Changes to a nanobody modelled against TnpV

The target was the TnpV protein from Christensenella.

Target sequence: MIELNYLEEADGTMKPLLEVKETILPLTKYGLMRKKFLKEQMSAVYLSLQVTDSLYEHCREVETRAQDMKERVKKDLRALSKPPETEDFMEMVAYQNGIDHQAEEMVLKEIVYSKEIPTITMKKE

Starting nanobody, numbered sequentially along the chain: QVQLVESGGGLVQAEGSLRLSCLVSGDSFSIYEMGWYRQAPGKQREFVARIYAVGLPAYADSVRGRFTISKDNSKKTLYLQMGSLQPEDTAVYYCRLESRGSYWGQGTQVTVSS

Nothing here was measured in an experiment: the structures and the effects on binding are all computational predictions.

1. The first change was A58->G in the nanobody's CDR2, where the alanine rested against target D76. The mutant ranked higher and became the template. Glycine only grazed D76, so removing the methyl group may have eased crowding beside that helical aspartate.

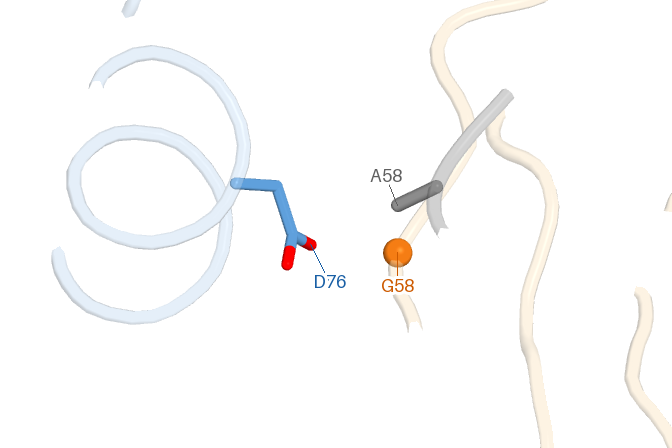
A58->G beside target D76, with the old side chain in gray, the new one in orange and target residues in blue. In every panel, a dashed line is a polar contact in that particular model; the discussion ignores those that don't recur across predictions.

2. S30->N altered a CDR1 serine that had no persistent contact with the target. The change was predicted to be harmless but no real help, and was not kept. The asparagine found no partner either, while binder R100 lost its contact with target T119.

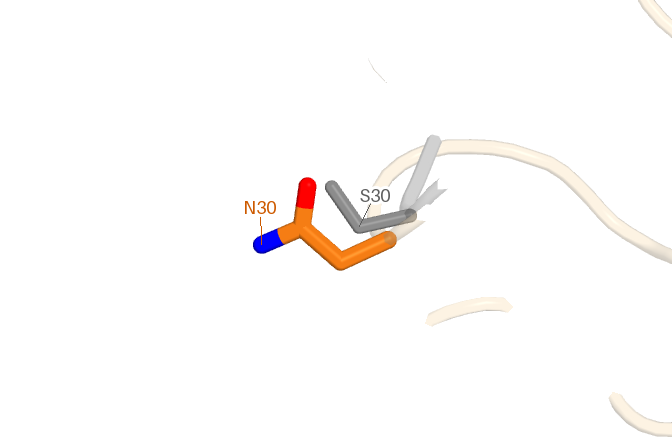
S30->N, with no target residue near enough to draw.

3. Y52->D and L56->F came together in CDR2. Y52 lay against target M69, V73, D76 and M106 and hydrogen-bonded to D76, while L56 touched target L77 and M106. The pair was strongly disfavored by the calculation, and no reliable binding mode emerged. A carboxylate would suit neither the hydrophobic patch nor D76, though the bulkier phenylalanine may have contributed.

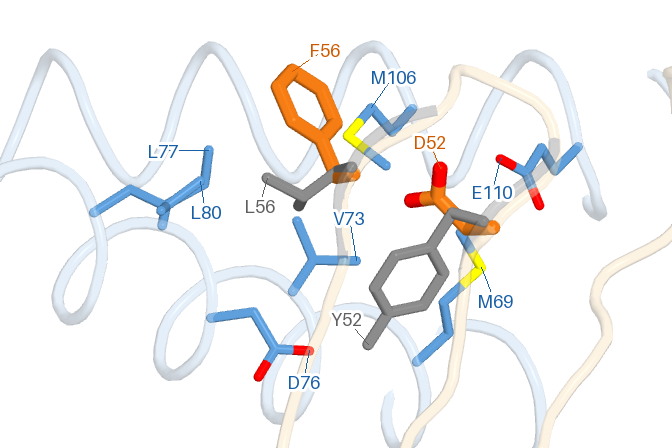
Y52->D and L56->F overlaid on the template's pose, with target M69, V73, D76, L77 and M106.

4. Y52->T changed that tyrosine alone, at the same hydrophobic patch beside target D76. This mutant ranked far lower. The nanobody docked differently, with threonine touching only D76. A short side chain presumably could not span the patch as the ring had, even with a hydroxyl of its own.

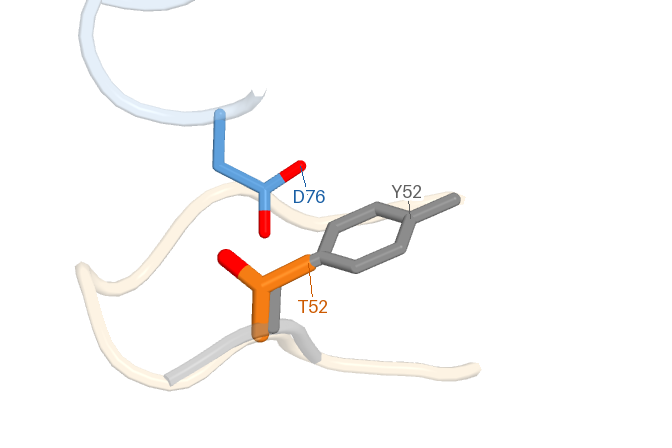
Y52->T near target D76, with the earlier binder overlaid on the mutant's pose.

5. Y32->F in CDR1 was paired with V54->I in CDR2. The tyrosine leaned on and hydrogen-bonded to E116 in a target loop, and the valine touched target M106. The mutant was inferior by the score. Both new residues kept those neighbors, but F32 could not make the hydrogen bond. That loss and the extra bulk at 54 could not be told apart as causes.

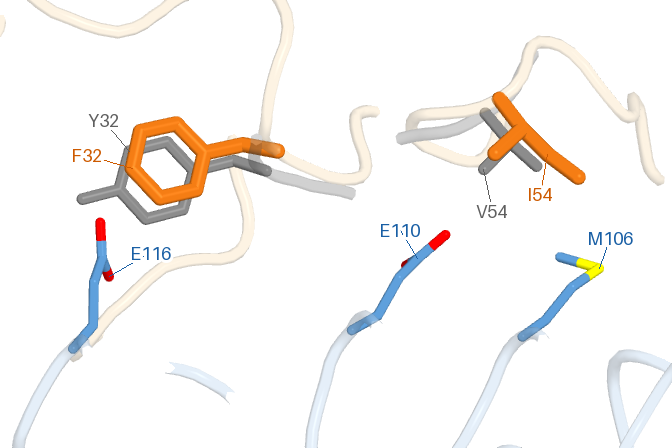
Y32->F and V54->I with target M106, E110 and E116.

6. Y52->G and A53->L involved the tyrosine on the target's hydrophobic patch and the adjacent alanine, which touched target E110 and hydrogen-bonded to it through the backbone. Together they were predicted to be very harmful, and the complex could not be modelled with confidence. Losing the ring was probably enough, though the leucine's share was unknown.

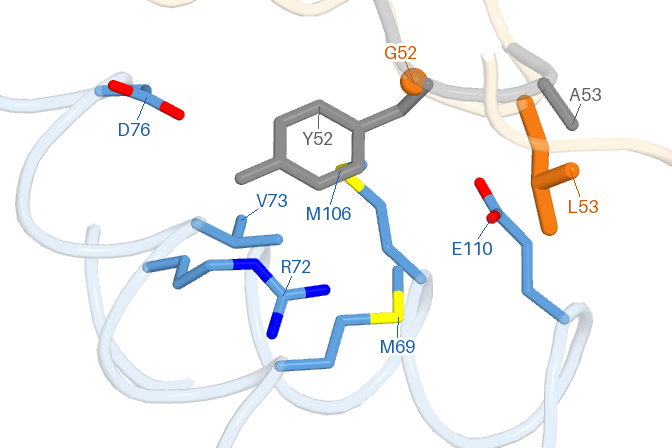
Y52->G and A53->L overlaid on the template's pose, with target M69, V73, D76, M106 and E110.

7. Y52->R put a long, basic side chain where tyrosine had met target M69, V73, D76 and M106. It ranked far below the template, with no dependable pose. Arginine might in principle have paired with D76, but the site seemed to need a flat, largely nonpolar ring, and target R72 nearby may have repelled the charge.

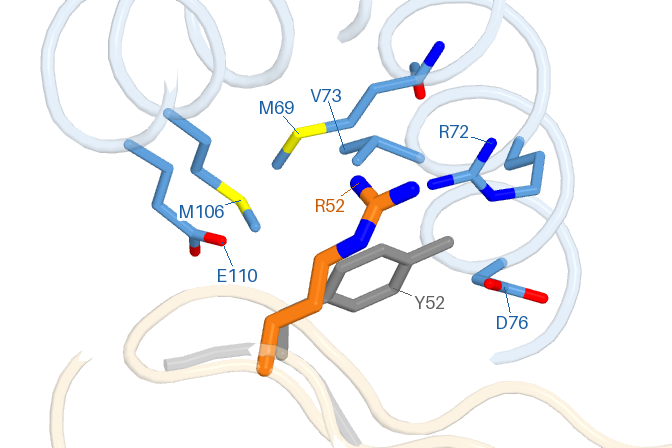
Y52->R overlaid on the template's pose, with target M69, R72, V73, D76 and M106.

8. Y32->S shortened the CDR1 residue that touched and hydrogen-bonded to target E116. The ranking was essentially unchanged, and the template stayed. Serine hardly reached E116, and binder R100 lost its salt bridge to it, but binder I31 gained a contact and S99 a hydrogen bond there. The glutamate apparently could trade partners at little cost.

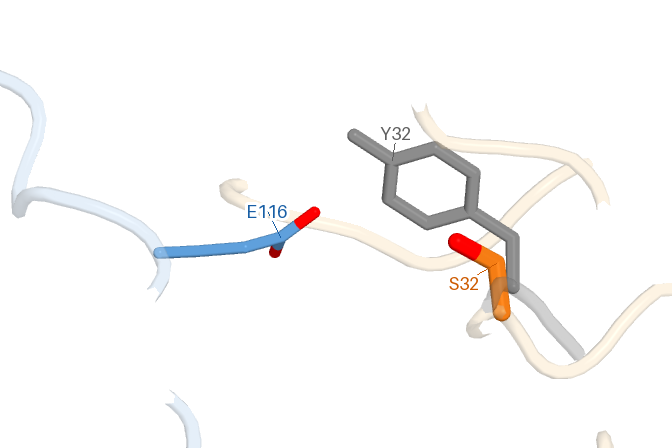
Y32->S beside target E116.

9. L56->R and G58->R replaced the leucine against target L77 and M106 and the glycine skimming target D76. The calculation disfavored this mutant heavily and found no convincing placement for it. Charge on a hydrophobic surface and bulk in a tight spot were both plausible causes.

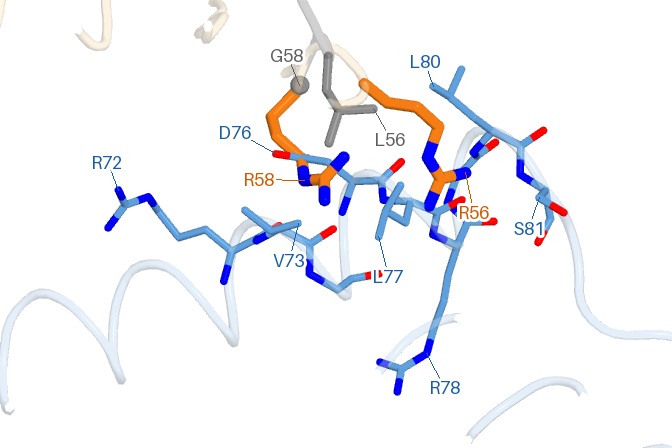
L56->R and G58->R overlaid on the template's pose, with target residues including R72, D76, L77 and L80.

10. A53->L was combined with S99->A in CDR3. The alanine made a contact and a backbone hydrogen bond with target E110, and the serine only brushed target E116. The mutant ranked lower. Leucine preserved both interactions with E110, and A99 made no lasting contact. Such small differences did not clearly explain the drop.

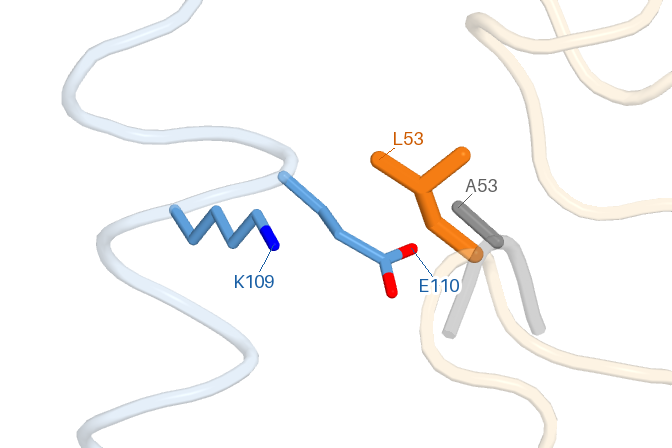
A53->L beside target K109 and E110.

11. R50->L changed a CDR2 arginine that formed a salt bridge with target D76 and lay against target R72 despite their like charges. It was predicted to be severely harmful, leaving the pose uncertain. The salt bridge was probably worth much more than any relief from repulsion.

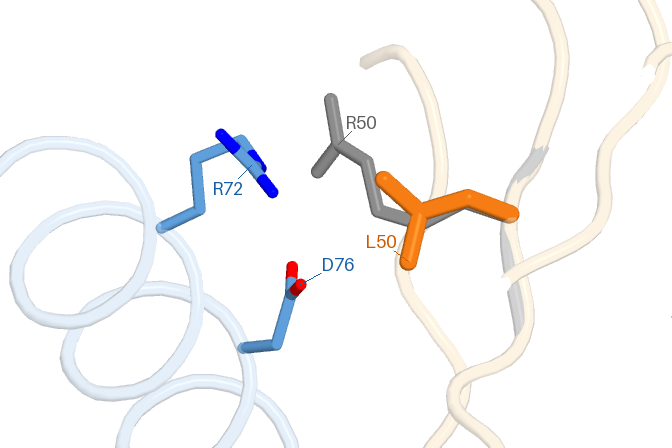
R50->L overlaid on the template's pose, with target R72 and D76.

12. Y59->N altered a CDR2 residue in only marginal contact with target D76. By the score, the mutant was inferior. Asparagine was just as peripheral, so the contacts offered no explanation; the tyrosine may have supported the nanobody's own structure.

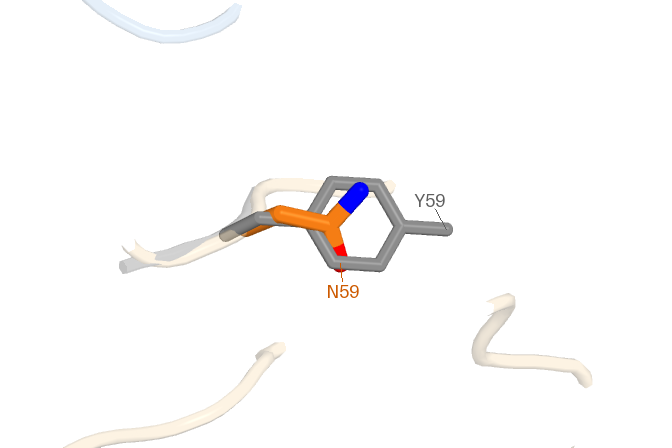
Y59->N, with no target residue within drawing range.

13. L56->V and G58->H changed the leucine on target L77 and M106 and the glycine close to target D76. This pair ranked much lower. The pose shifted: valine reached only M106, and histidine pressed against D76 and hydrogen-bonded to it. Binder Y52 no longer rested on D76, nor V54 on M106. New contacts at the edges evidently did not make up for the disturbed center.

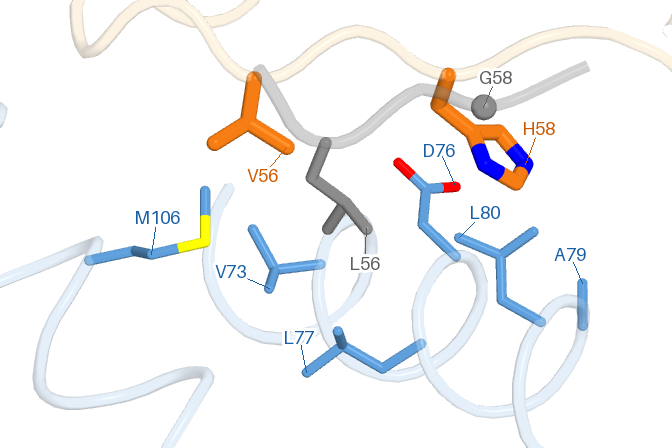
L56->V and G58->H with target V73, D76, L77, L80 and M106.

14. R50->F placed an aromatic ring where arginine had lain along target R72 and paired with D76. The calculation strongly disfavored it and gave no trustworthy complex. Phenylalanine can stack on an arginine but, like leucine, cannot balance an aspartate, which again pointed to the salt bridge.

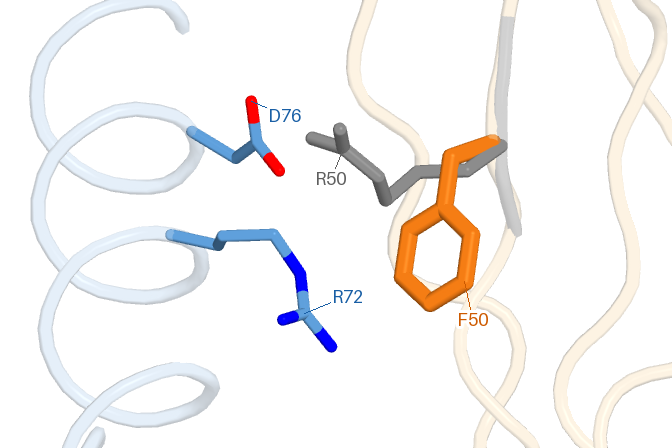
R50->F overlaid on the template's pose, with target R72 and D76.

15. L56->S came with Y59->W. The leucine covered target L77 and M106, whereas the tyrosine scarcely met target D76. The mutant was far inferior by the score, and its position on the target was unresolved. Serine would leave that hydrophobic surface poorly covered, but the tryptophan could also have been responsible.

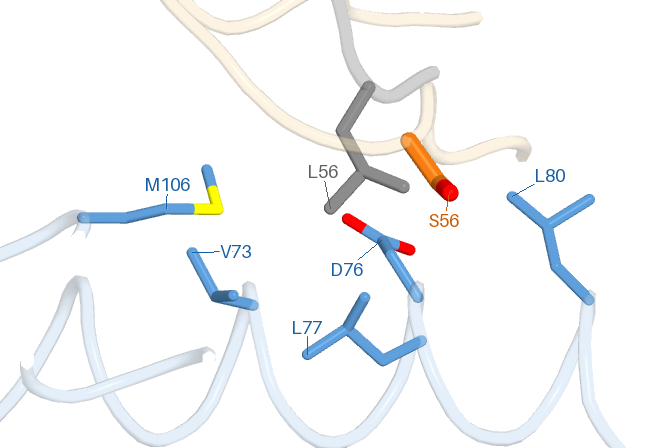
L56->S overlaid on the template's pose, with target V73, D76, L77, L80 and M106.

16. P57->Q replaced a CDR2 proline that made only glancing contact with target D76. The change was predicted to be helpful and joined G58 in the template. Glutamine was no more engaged with D76. Elsewhere, binder I31 gained a contact with target E116, while R100 stopped resting against E116 and T119. This did not obviously account for the gain; a less constrained backbone may have let CDR2 settle better.

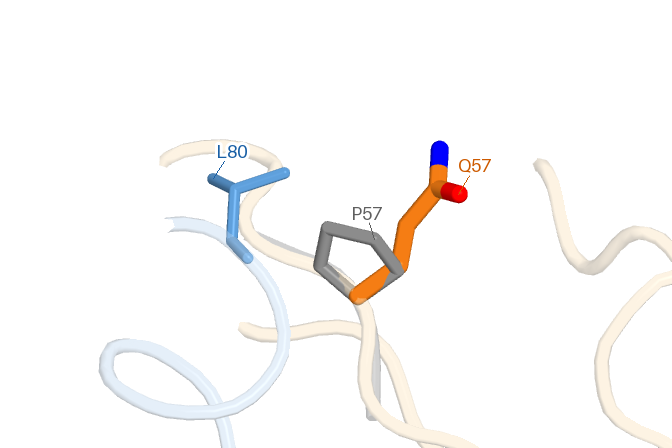
P57->Q near target L80.

17. Q57->I and G58->A changed two neighbors, each in faint contact with target D76. The mutant ranked below the template. Isoleucine just reached target L80, and alanine bore on D76 again. Binder Y52 lost its contact with target R72 and its hydrogen bonds to the backbone of R72 and V73. This fit the idea of crowding at 58, although the isoleucine was not tested alone.

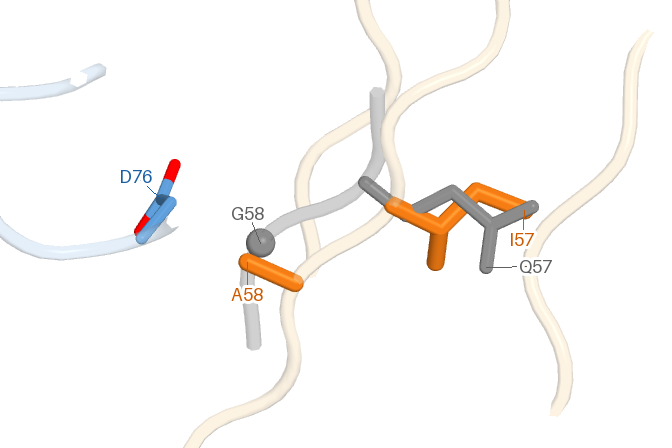
Q57->I and G58->A beside target D76.

18. S30->N was combined with V54->N. The serine had no regular target partner, and the valine touched target M106. The calculation favored this mutant, and both changes entered the template. N54 still touched M106, while N30 now met target E116 and made a backbone hydrogen bond with it. Binder F29 also reached E116, and Y32 gained a contact with target M69 and a hydrogen bond to R65. In exchange, binder I31 left E116 and A53 let go of E110. CDR1 seemed to have found a better seat. S30->N alone had been neutral in an earlier template, so the gain may have depended on N54, on Q57 or on the combination.

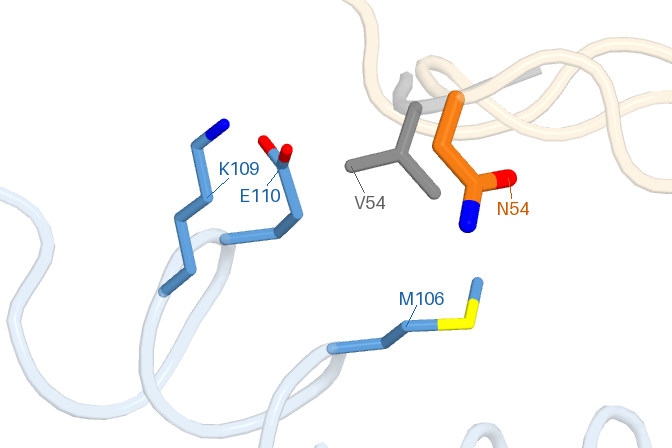
V54->N with target M106, K109 and E110.

19. G58->S and S99->F changed the glycine at the edge of target D76 and a CDR3 serine that now grazed target R65. The pair was predicted to be harmful and was dropped. S58 touched and hydrogen-bonded to D76, and F99 lay against target E116. However, binder N30 lost its backbone hydrogen bond with E116, Y52 lost its bond to the backbone of target V73, and binder R96 came close to the like-charged target R72. Either change may have displaced better interactions than it added.

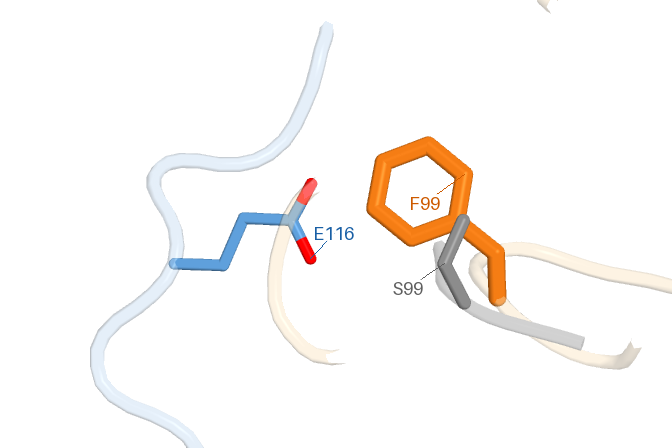
S99->F beside target E116.

The best design overall was mutant 18, carrying S30->N, V54->N, P57->Q and A58->G. It ranked far higher than the starting nanobody, and its interface was predicted with confidence.

Final sequence: QVQLVESGGGLVQAEGSLRLSCLVSGDSFNIYEMGWYRQAPGKQREFVARIYANGLQGYADSVRGRFTISKDNSKKTLYLQMGSLQPEDTAVYYCRLESRGSYWGQGTQVTVSS

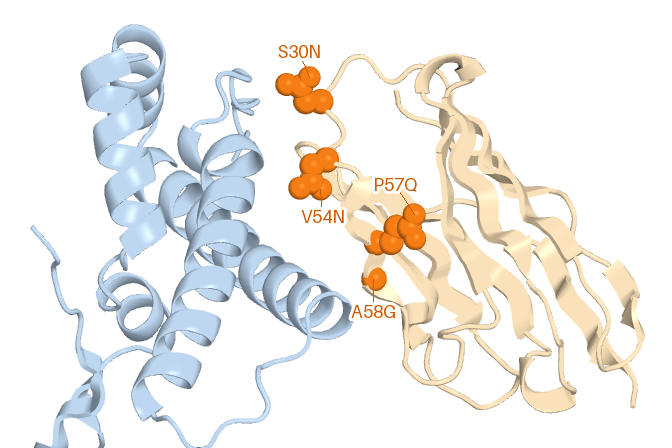
The final complex, with the target in pale blue, the nanobody in pale orange and side chains that differ from the start as orange spheres.

Against this target, the predictions favored a CDR2 fitted closely to the helical surface around D76. Tyrosine at binder position 52 covered target M69, V73 and M106 and hydrogen-bonded to D76, and arginine at 50 supplied a salt bridge to D76. Leucine at 56 covered target L77 and M106, though its replacements were only tested alongside other changes. Binder E33, never varied, paired with target R72. Next to this core, the predictions preferred glycine at 58, glutamine over proline at 57, and tyrosine over asparagine at 59.

The rim appeared more adaptable. Asparagines at binder positions 30 and 54 were favored together, meeting target E116 and M106. In the final model, binder Y32 reached target R65, M69, E110 and I111, and R100 hydrogen-bonded to target T119 and the backbone of I117. The predictions argued against small or charged residues at 52, nonpolar ones at 50, and any side chain at 58: even mutants that gained a hydrogen bond to D76 from that position ranked lower.